# Minibinder variants against DNA repair protein RecO

Target, RecO from Eubacteriales: MKLYKVLAVVLNSREMRDAHRILTIFSKEQGKIKVVAHGVTKPTSRKRGAVQSFSVTDFLLRRGRELDSISQCESREFFPGLWEDLDKMLYAGHIAELVDALTVDGDPHEAVFIHITKALRELDKTSDPELVVRWFELRLMALLGYLPGLNGCVNCGGELNGSTARFSTQAGGLVCSRCAAGAGGISCNKGTVAVMNTLLNWDIDKINRVRVAQPSRAQMKSIMREYLQWHMEKRSRSLQFMDKLNSFNPVYK

Starting design, a 63-residue minibinder: SNMTKEEAKELAEKLLEIAIKEGLPDIQIQALKVALKNYPTTPDEKFVEMAEILAEIIENSLS

Backbone model:
Amino acid sequence: MKLYKVLAVVLNSREMRDAHRILTIFSKEQGKIKVVAHGVTKPTSRKRGAVQSFSVTDFLLRRGRELDSISQCESREFFPGLWEDLDKMLYAGHIAELVDALTVDGDPHEAVFIHITKALRELDKTSDPELVVRWFELRLMALLGYLPGLNGCVNCGGELNGSTARFSTQAGGLVCSRCAAGAGGISCNKGTVAVMNTLLNWDIDKINRVRVAQPSRAQMKSIMREYLQWHMEKRSRSLQFMDKLNSFNPVYK
Amino acid sequence: SNMTKEEAKELAEKLLEIAIKEGLPDIQIQALKVALKNYPTTPDEKFVEMAEILAEIIENSLS
């Protein structure tokens, strides 16, 4: 009764005063759980990877009054490439923050668990981390029941034609030029719609072969930032950081 | 308004010390370590901007 096993990804890991380590983990079996490693159970250097952010780890947990505690842990998979590249590190942090912000404690969602572990694995090796993140964001929203409407005007049901459609977060998808009639929203050209549909329908291994032009990257970034913020109660720190990172690197110098 | 690359390095070093002392998330601590490791080869303007971004992240984590 007091002990139980989970397979989980570490969303966040931090060391507290008095040598406690506190983790937020997203488990396959039990959903999101906050757990503590006490000083005497603090991982040694050989187990350090098992409680590091983004690791996929088998945990033996003990139920506690406020926080469950780690009795044993064993790393099943970890992603060292994420820790060697600042951009990948921060993108992985963004992914983890999205799962944390958009899930309820103790609510298992196996498809989300598989999705984030696949995303972290791909981020570890990809040459295009931004595209992996857009793929993750779109499919996460679909898995959580917030799939944006991309296959027709969400207001009137009409076809999306012409040079410009607009993405309306409030309306939950694309609106045609008639329904957009001076309203807000973000420009979304045909190329961007095609890329977004590709990201929703293709496996990640096929996504690595997709080339996306900068205008579509910019449109998707703006759309996903606004759409994710609408569905979250709190502003993502990772989204704010990625905006600043992108703004200071306007040209690879 | 704008600090030098050397001032930005000093800021990043102080932020790292604070992040460790306050027990901030491992990703933030490692991001600072990687930025400092890359200091010698990072262009001045890019390093300064990176340090400013990391400072904001650390401040948000402390609040």

The site on RecO spans strand, loop and helical surface. In the starting design, binder Gly23 makes a backbone hydrogen bond to target Arg14. On binder helix 2, Asp26 hydrogen-bonds to target Ser13 and Ser53, while Ile27, Gln30 and Val34 cover a hydrophobic patch of target Phe54, Trp83 and Met89. Binder helix 3 lies against target Leu86, Phe241, Lys244 and Phe248.

All structures and binding outcomes here come from prediction, and none has been measured.

## A31N

The A31N variant's predicted affinity for the target is lower than that of the starting design. Binder Ala31, on helix 2, only grazes target Leu86, Met89 and Leu90. The asparagine variant yields no reliable pose, so its contacts cannot be compared, but a larger, polar side chain may fit poorly beside these hydrophobic residues. Ala31 stays.

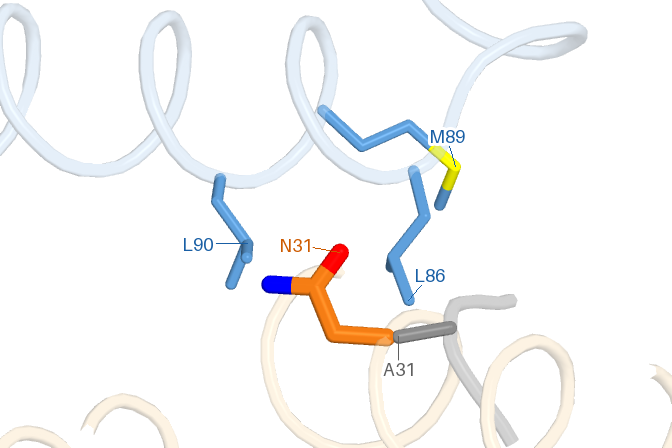
A31N beside target Leu86, Met89 and Leu90, with the old side chain in gray, the new one in orange and target residues in blue. Dashes in these pictures mark polar contacts in a single prediction; the text follows the consensus of the predictions, so the two can differ.

## M50Y

M50Y, compared with the starting design, is predicted to enhance affinity greatly. Binder Met50, on helix 3, rests against target Leu86 and Phe248. In a shifted pose, tyrosine keeps Leu86, trades Phe248 for Asp87 and Leu90, and hydrogen-bonds to Asp87. It probably suits this mixed surface by offering a ring to the leucines and a hydroxyl to the aspartate. This variant becomes the running best.

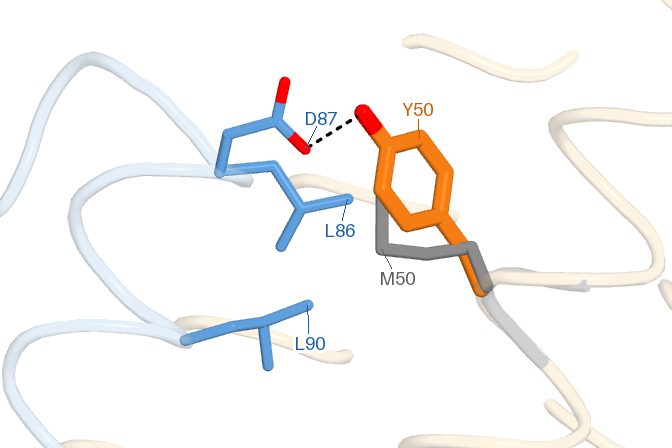
M50Y with target Leu86, Asp87 and Leu90, the old binder overlaid on the new pose.

## E59D

Should E59D be made, recognition of the target is expected to continue essentially unaltered. Neither glutamate nor the shorter aspartate holds a lasting contact with RecO from this position on binder helix 3, so there appears to be little to gain or lose. Glu59 is retained.

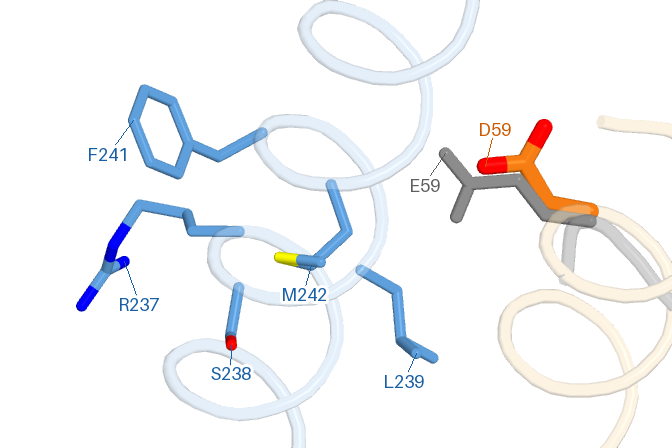
E59D with target Arg237, Ser238, Leu239, Phe241 and Met242.

## Y50N

As modelled, the Y50N variant's affinity is lower than that of the running best. Binder Asn50 still touches target Leu86, but loses the tyrosine's packing against Asp87 and Leu90 and its hydrogen bond to Asp87. Asparagine can also donate hydrogen bonds, which suggests that this position needs reach and packing surface as well. Tyr50 stays.

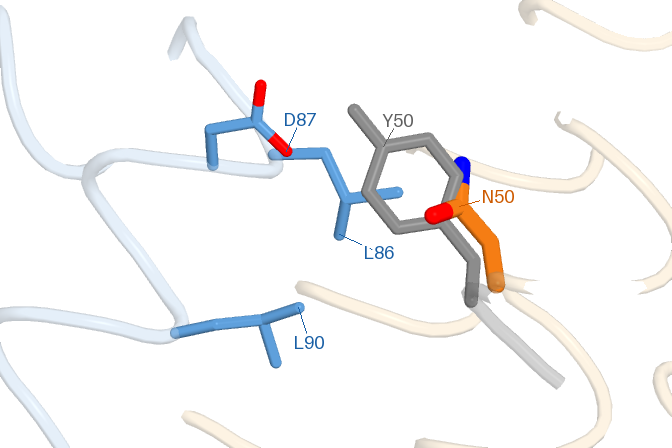
Y50N with target Leu86, Asp87 and Leu90.

## S63K

S63K, compared with the running best, is predicted to leave affinity about the same. The binder's last residue has no stable contact with the target as either serine or lysine. The pose moves, but the added positive charge finds no partner, and the mutation is not kept.

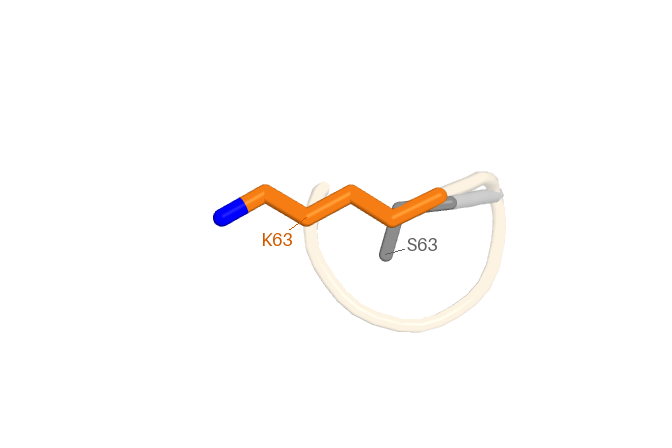
S63K, the old binder overlaid on the new pose, with no target residue near enough to draw.

## I58M

With I58M, predicted recognition of the target remains much as it was. Binder Ile58, on helix 3, does not consistently engage RecO, and neither does the more flexible methionine, despite a shift in pose. The running best keeps isoleucine.

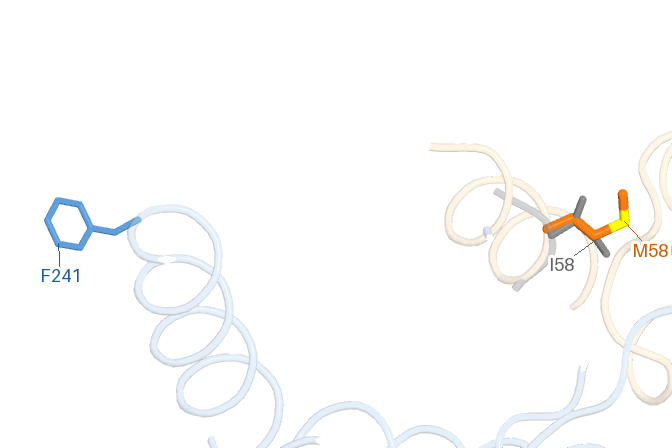
I58M with target Phe241.

## D26T

The D26T variant's computed affinity is far lower than that of the running best. Binder Asp26, early in helix 2, sits against target Ser13 and Trp83, pairs its backbone with that of Ser13, and hydrogen-bonds to the backbone and side chain of Ser53.

Threonine keeps the Ser13 contacts and adds hydrogen bonds to the Ser13 backbone and target Arg21, but the pose shifts and the Ser53 and Trp83 contacts disappear. The likely reason for the drop is that the carboxylate anchors the Ser53 loop in a way a hydroxyl cannot, and bonds made elsewhere do not compensate. Asp26 stays.

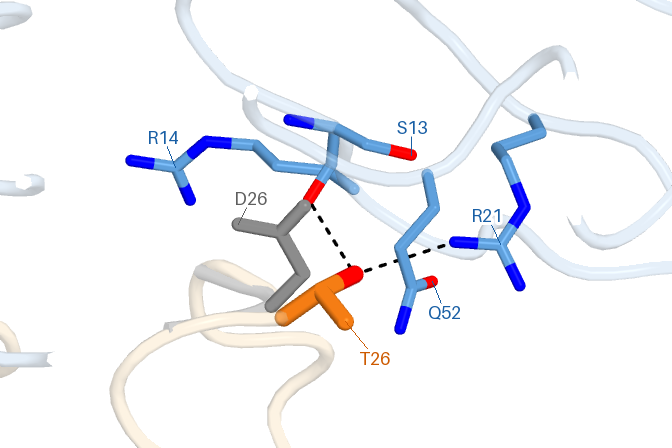
D26T with target Ser13, Arg14, Arg21 and Gln52, the old binder overlaid on the new pose.

## E56D

E56D, compared with the running best, is predicted to reduce affinity. Binder Glu56, on helix 3, forms a salt bridge with target Lys244 in the starting design, but has no persistent target contact in the running best. Aspartate has none either, so the contacts do not explain the loss. The mutation is dropped.

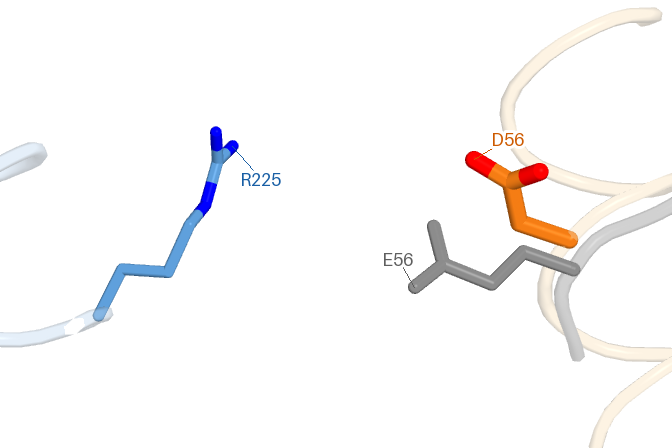
E56D with target Arg225.

## L15R

Should L15R be made, recognition of the target is predicted to stay roughly level. The mutation replaces a hydrophobic side chain on binder helix 1 with a long, charged one. The pose changes, yet neither residue settles against RecO. Leu15 is retained.

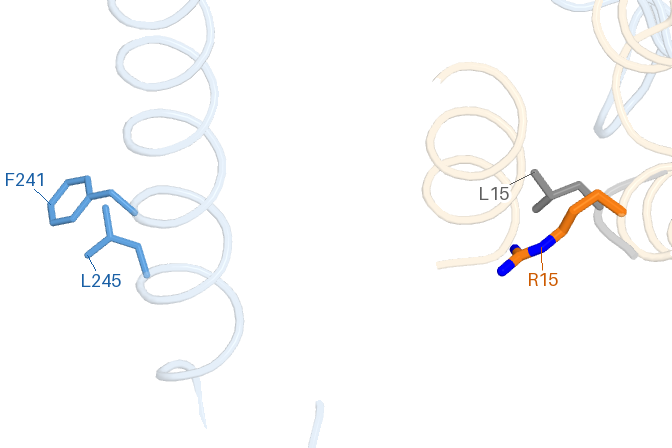
L15R with target Phe241 and Leu245.

## E59Y

The E59Y variant's predicted affinity is about the same as that of the running best. The pose shifts, but tyrosine at binder position 59 finds no lasting partner on the target, just as glutamate and aspartate find none. An aromatic ring seems to add little without a surface to lie on. Glu59 stays.

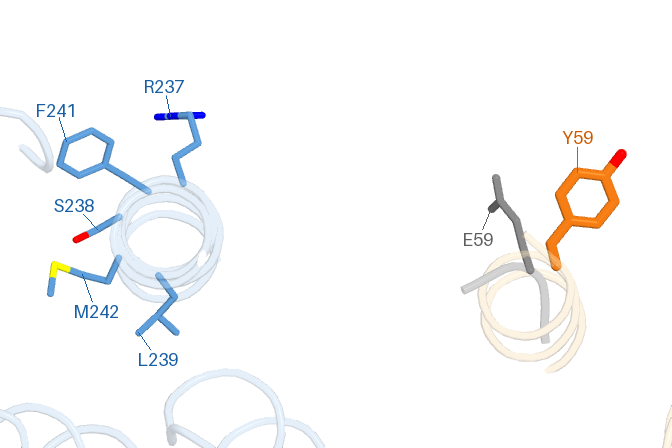
E59Y with target Arg237, Ser238, Leu239, Phe241 and Met242.

## V34L

V34L, compared with the running best, is predicted to enhance affinity. Binder Val34, on helix 2, touches only target Met89, whereas leucine also reaches Asp85 and Leu86. The pose adjusts, and binder Gln30 loses its contact with Met89. The longer side chain plausibly buries enough extra surface to outweigh that loss. V34L joins M50Y in the running best.

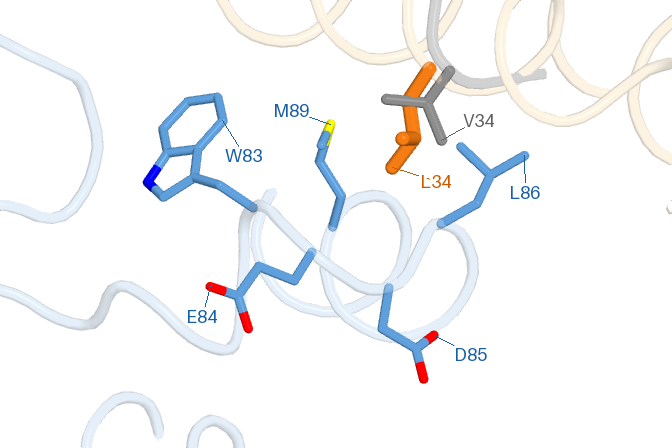
V34L with target Trp83, Glu84, Asp85, Leu86 and Met89.

## S63K again

Should S63K be made in the updated running best, recognition is again expected to be largely unchanged. Neither serine nor lysine at the binder's terminus holds on to the target. Elsewhere, binder Gly23 regains the backbone hydrogen bond to target Arg14 seen in the starting design, without evident benefit. Ser63 stays.

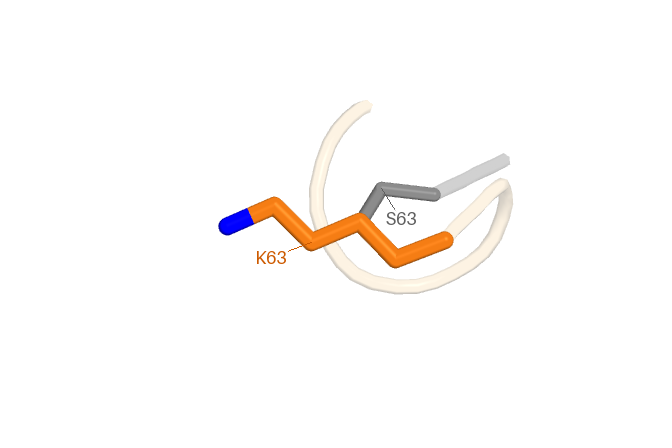
S63K, with no target residue near enough to draw.

## I27N

The I27N variant's modelled affinity is higher than that of the running best. Binder Ile27, on helix 2, contacts target Ser53, Phe54 and Gly93, and asparagine keeps only Phe54. Its neighbours gain, however: binder Gly23 hydrogen-bonds to target Arg14, binder Pro25 meets target Asn12, and binder Asp26 rests against target Trp83. Farther along, binder Leu34 loses target Asp85.

Removing a bulky, beta-branched side chain may let the adjoining loop and the start of the helix seat better. I27N is carried forward with V34L and M50Y.

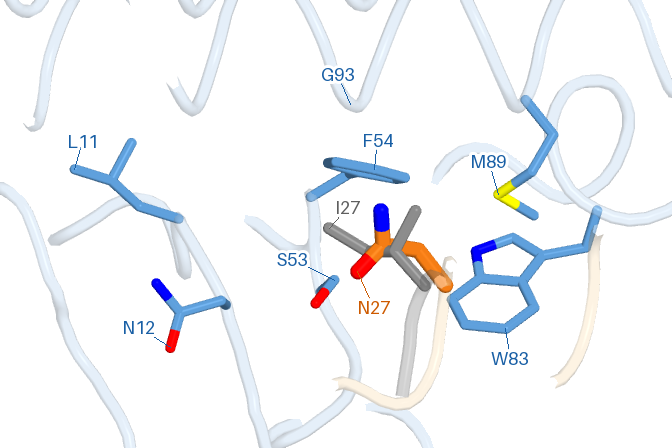
I27N with target Leu11, Asn12, Ser53, Phe54, Trp83, Met89 and Gly93.

## N27L

N27L, compared with the running best, is predicted to reduce affinity. Leucine extends the packing at binder position 27 from target Phe54 to Trp83 and Met89, and binder Pro25 picks up target Arg14. But the pose shifts, and binder Asp26 loses its packing against target Ser13 and its hydrogen bonds to Ser53. The added hydrophobic contact appears to come at the expense of the polar anchor next door. Asn27 stays.

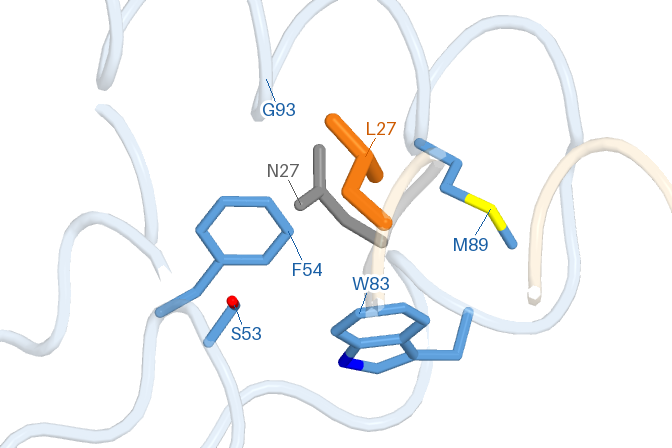
N27L with target Ser53, Phe54, Trp83, Met89 and Gly93.

## E22Y

With E22Y, recognition of the target is predicted to continue much as before. Glu22, on binder helix 1, only brushes target Arg14, and tyrosine makes no sustained contact. Binder Leu34 recovers its contact with target Asp85, to no clear effect. The mutation is not kept.

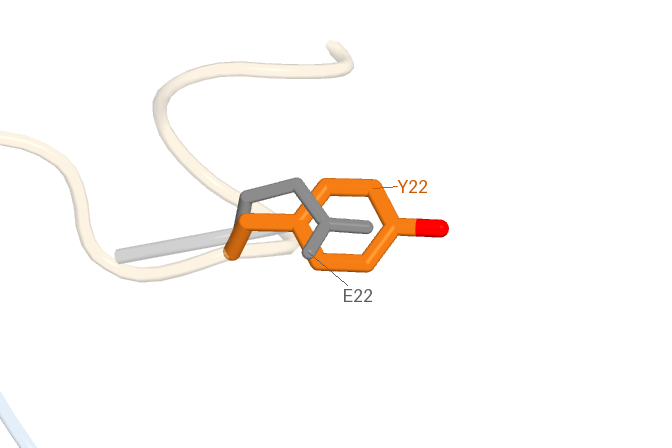
E22Y, with no target residue near enough to draw.

## I57W

The I57W variant's computed affinity is about level with that of the running best. Binder Ile57, on helix 3, lightly touches target Leu90. Tryptophan lies against that leucine and hydrogen-bonds to target Glu97. These contacts look favorable and do not explain the lack of gain. Ile57 is retained.

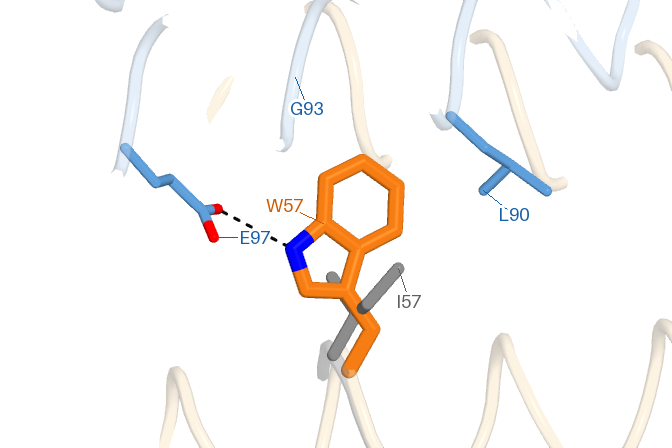
I57W with target Leu90, Gly93 and Glu97.

## Q30A

Q30A, compared with the running best, is predicted to roughly preserve affinity. Binder Gln30, on helix 2, lies against target Trp83 and Met89 and hydrogen-bonds to the Trp83 backbone. Alanine keeps the packing without the bond. Meanwhile, target Trp83 exchanges a contact with binder Asp26 for one with Asn27, and binder Leu34 gains target Asp85. The hydrogen bond seems either dispensable or offset by these changes. Gln30 stays.

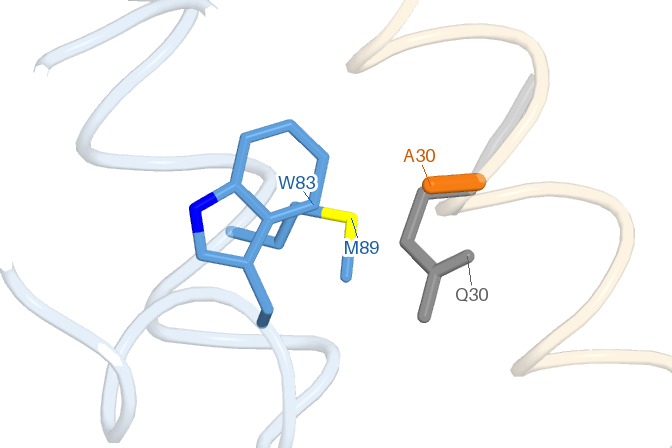
Q30A with target Trp83 and Met89.

## The final design and the target's preferences

The best design overall carries I27N, V34L and M50Y. It is predicted to bind far better than the starting design, and its interface is modelled with confidence.

Final sequence: SNMTKEEAKELAEKLLEIAIKEGLPDNQIQALKLALKNYPTTPDEKFVEYAEILAEIIENSLS

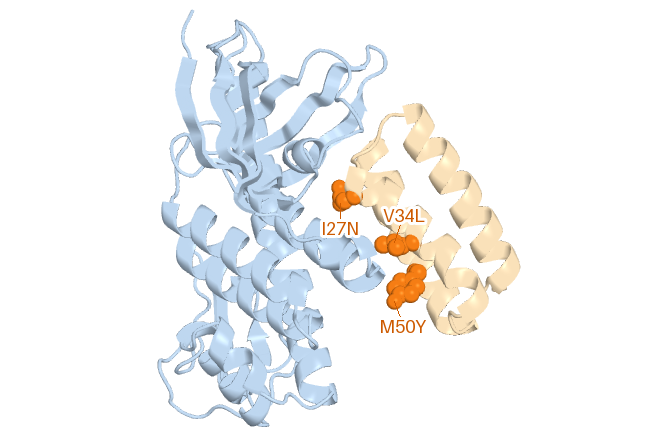
The whole final complex, with the target in pale blue, the binder in pale orange and side chains that differ from the start as orange spheres.

The predictions favor an interface carried by binder helix 2, the loop before it and position 50 on helix 3. At position 26 they strongly prefer aspartate to threonine. In the final model, Asp26 hydrogen-bonds to target Ser13 and Ser53 and forms a salt bridge with target Arg21, while nearby binder Gly23 and Pro25 engage target Arg14 and Asn12. At position 27, against target Phe54, polar asparagine fares better than isoleucine or leucine.

On the target's helical surface, the predictions favor side chains with reach: leucine at binder position 34, which ends up against target Glu84 and Leu86, and tyrosine at 50, which spans Leu86 and Leu90 and bonds to Asp87. Position 30 covers target Trp83 and Met89 about equally well as glutamine or alanine. The mutations tried at binder positions 15, 22, 57, 58, 59 and 63 make little difference.

The predictions argue against asparagine at binder positions 31 and 50, against shortening Glu56 to aspartate, and against changes that cost binder position 26 its hydrogen bonds to target Ser53, even when they add contacts nearby.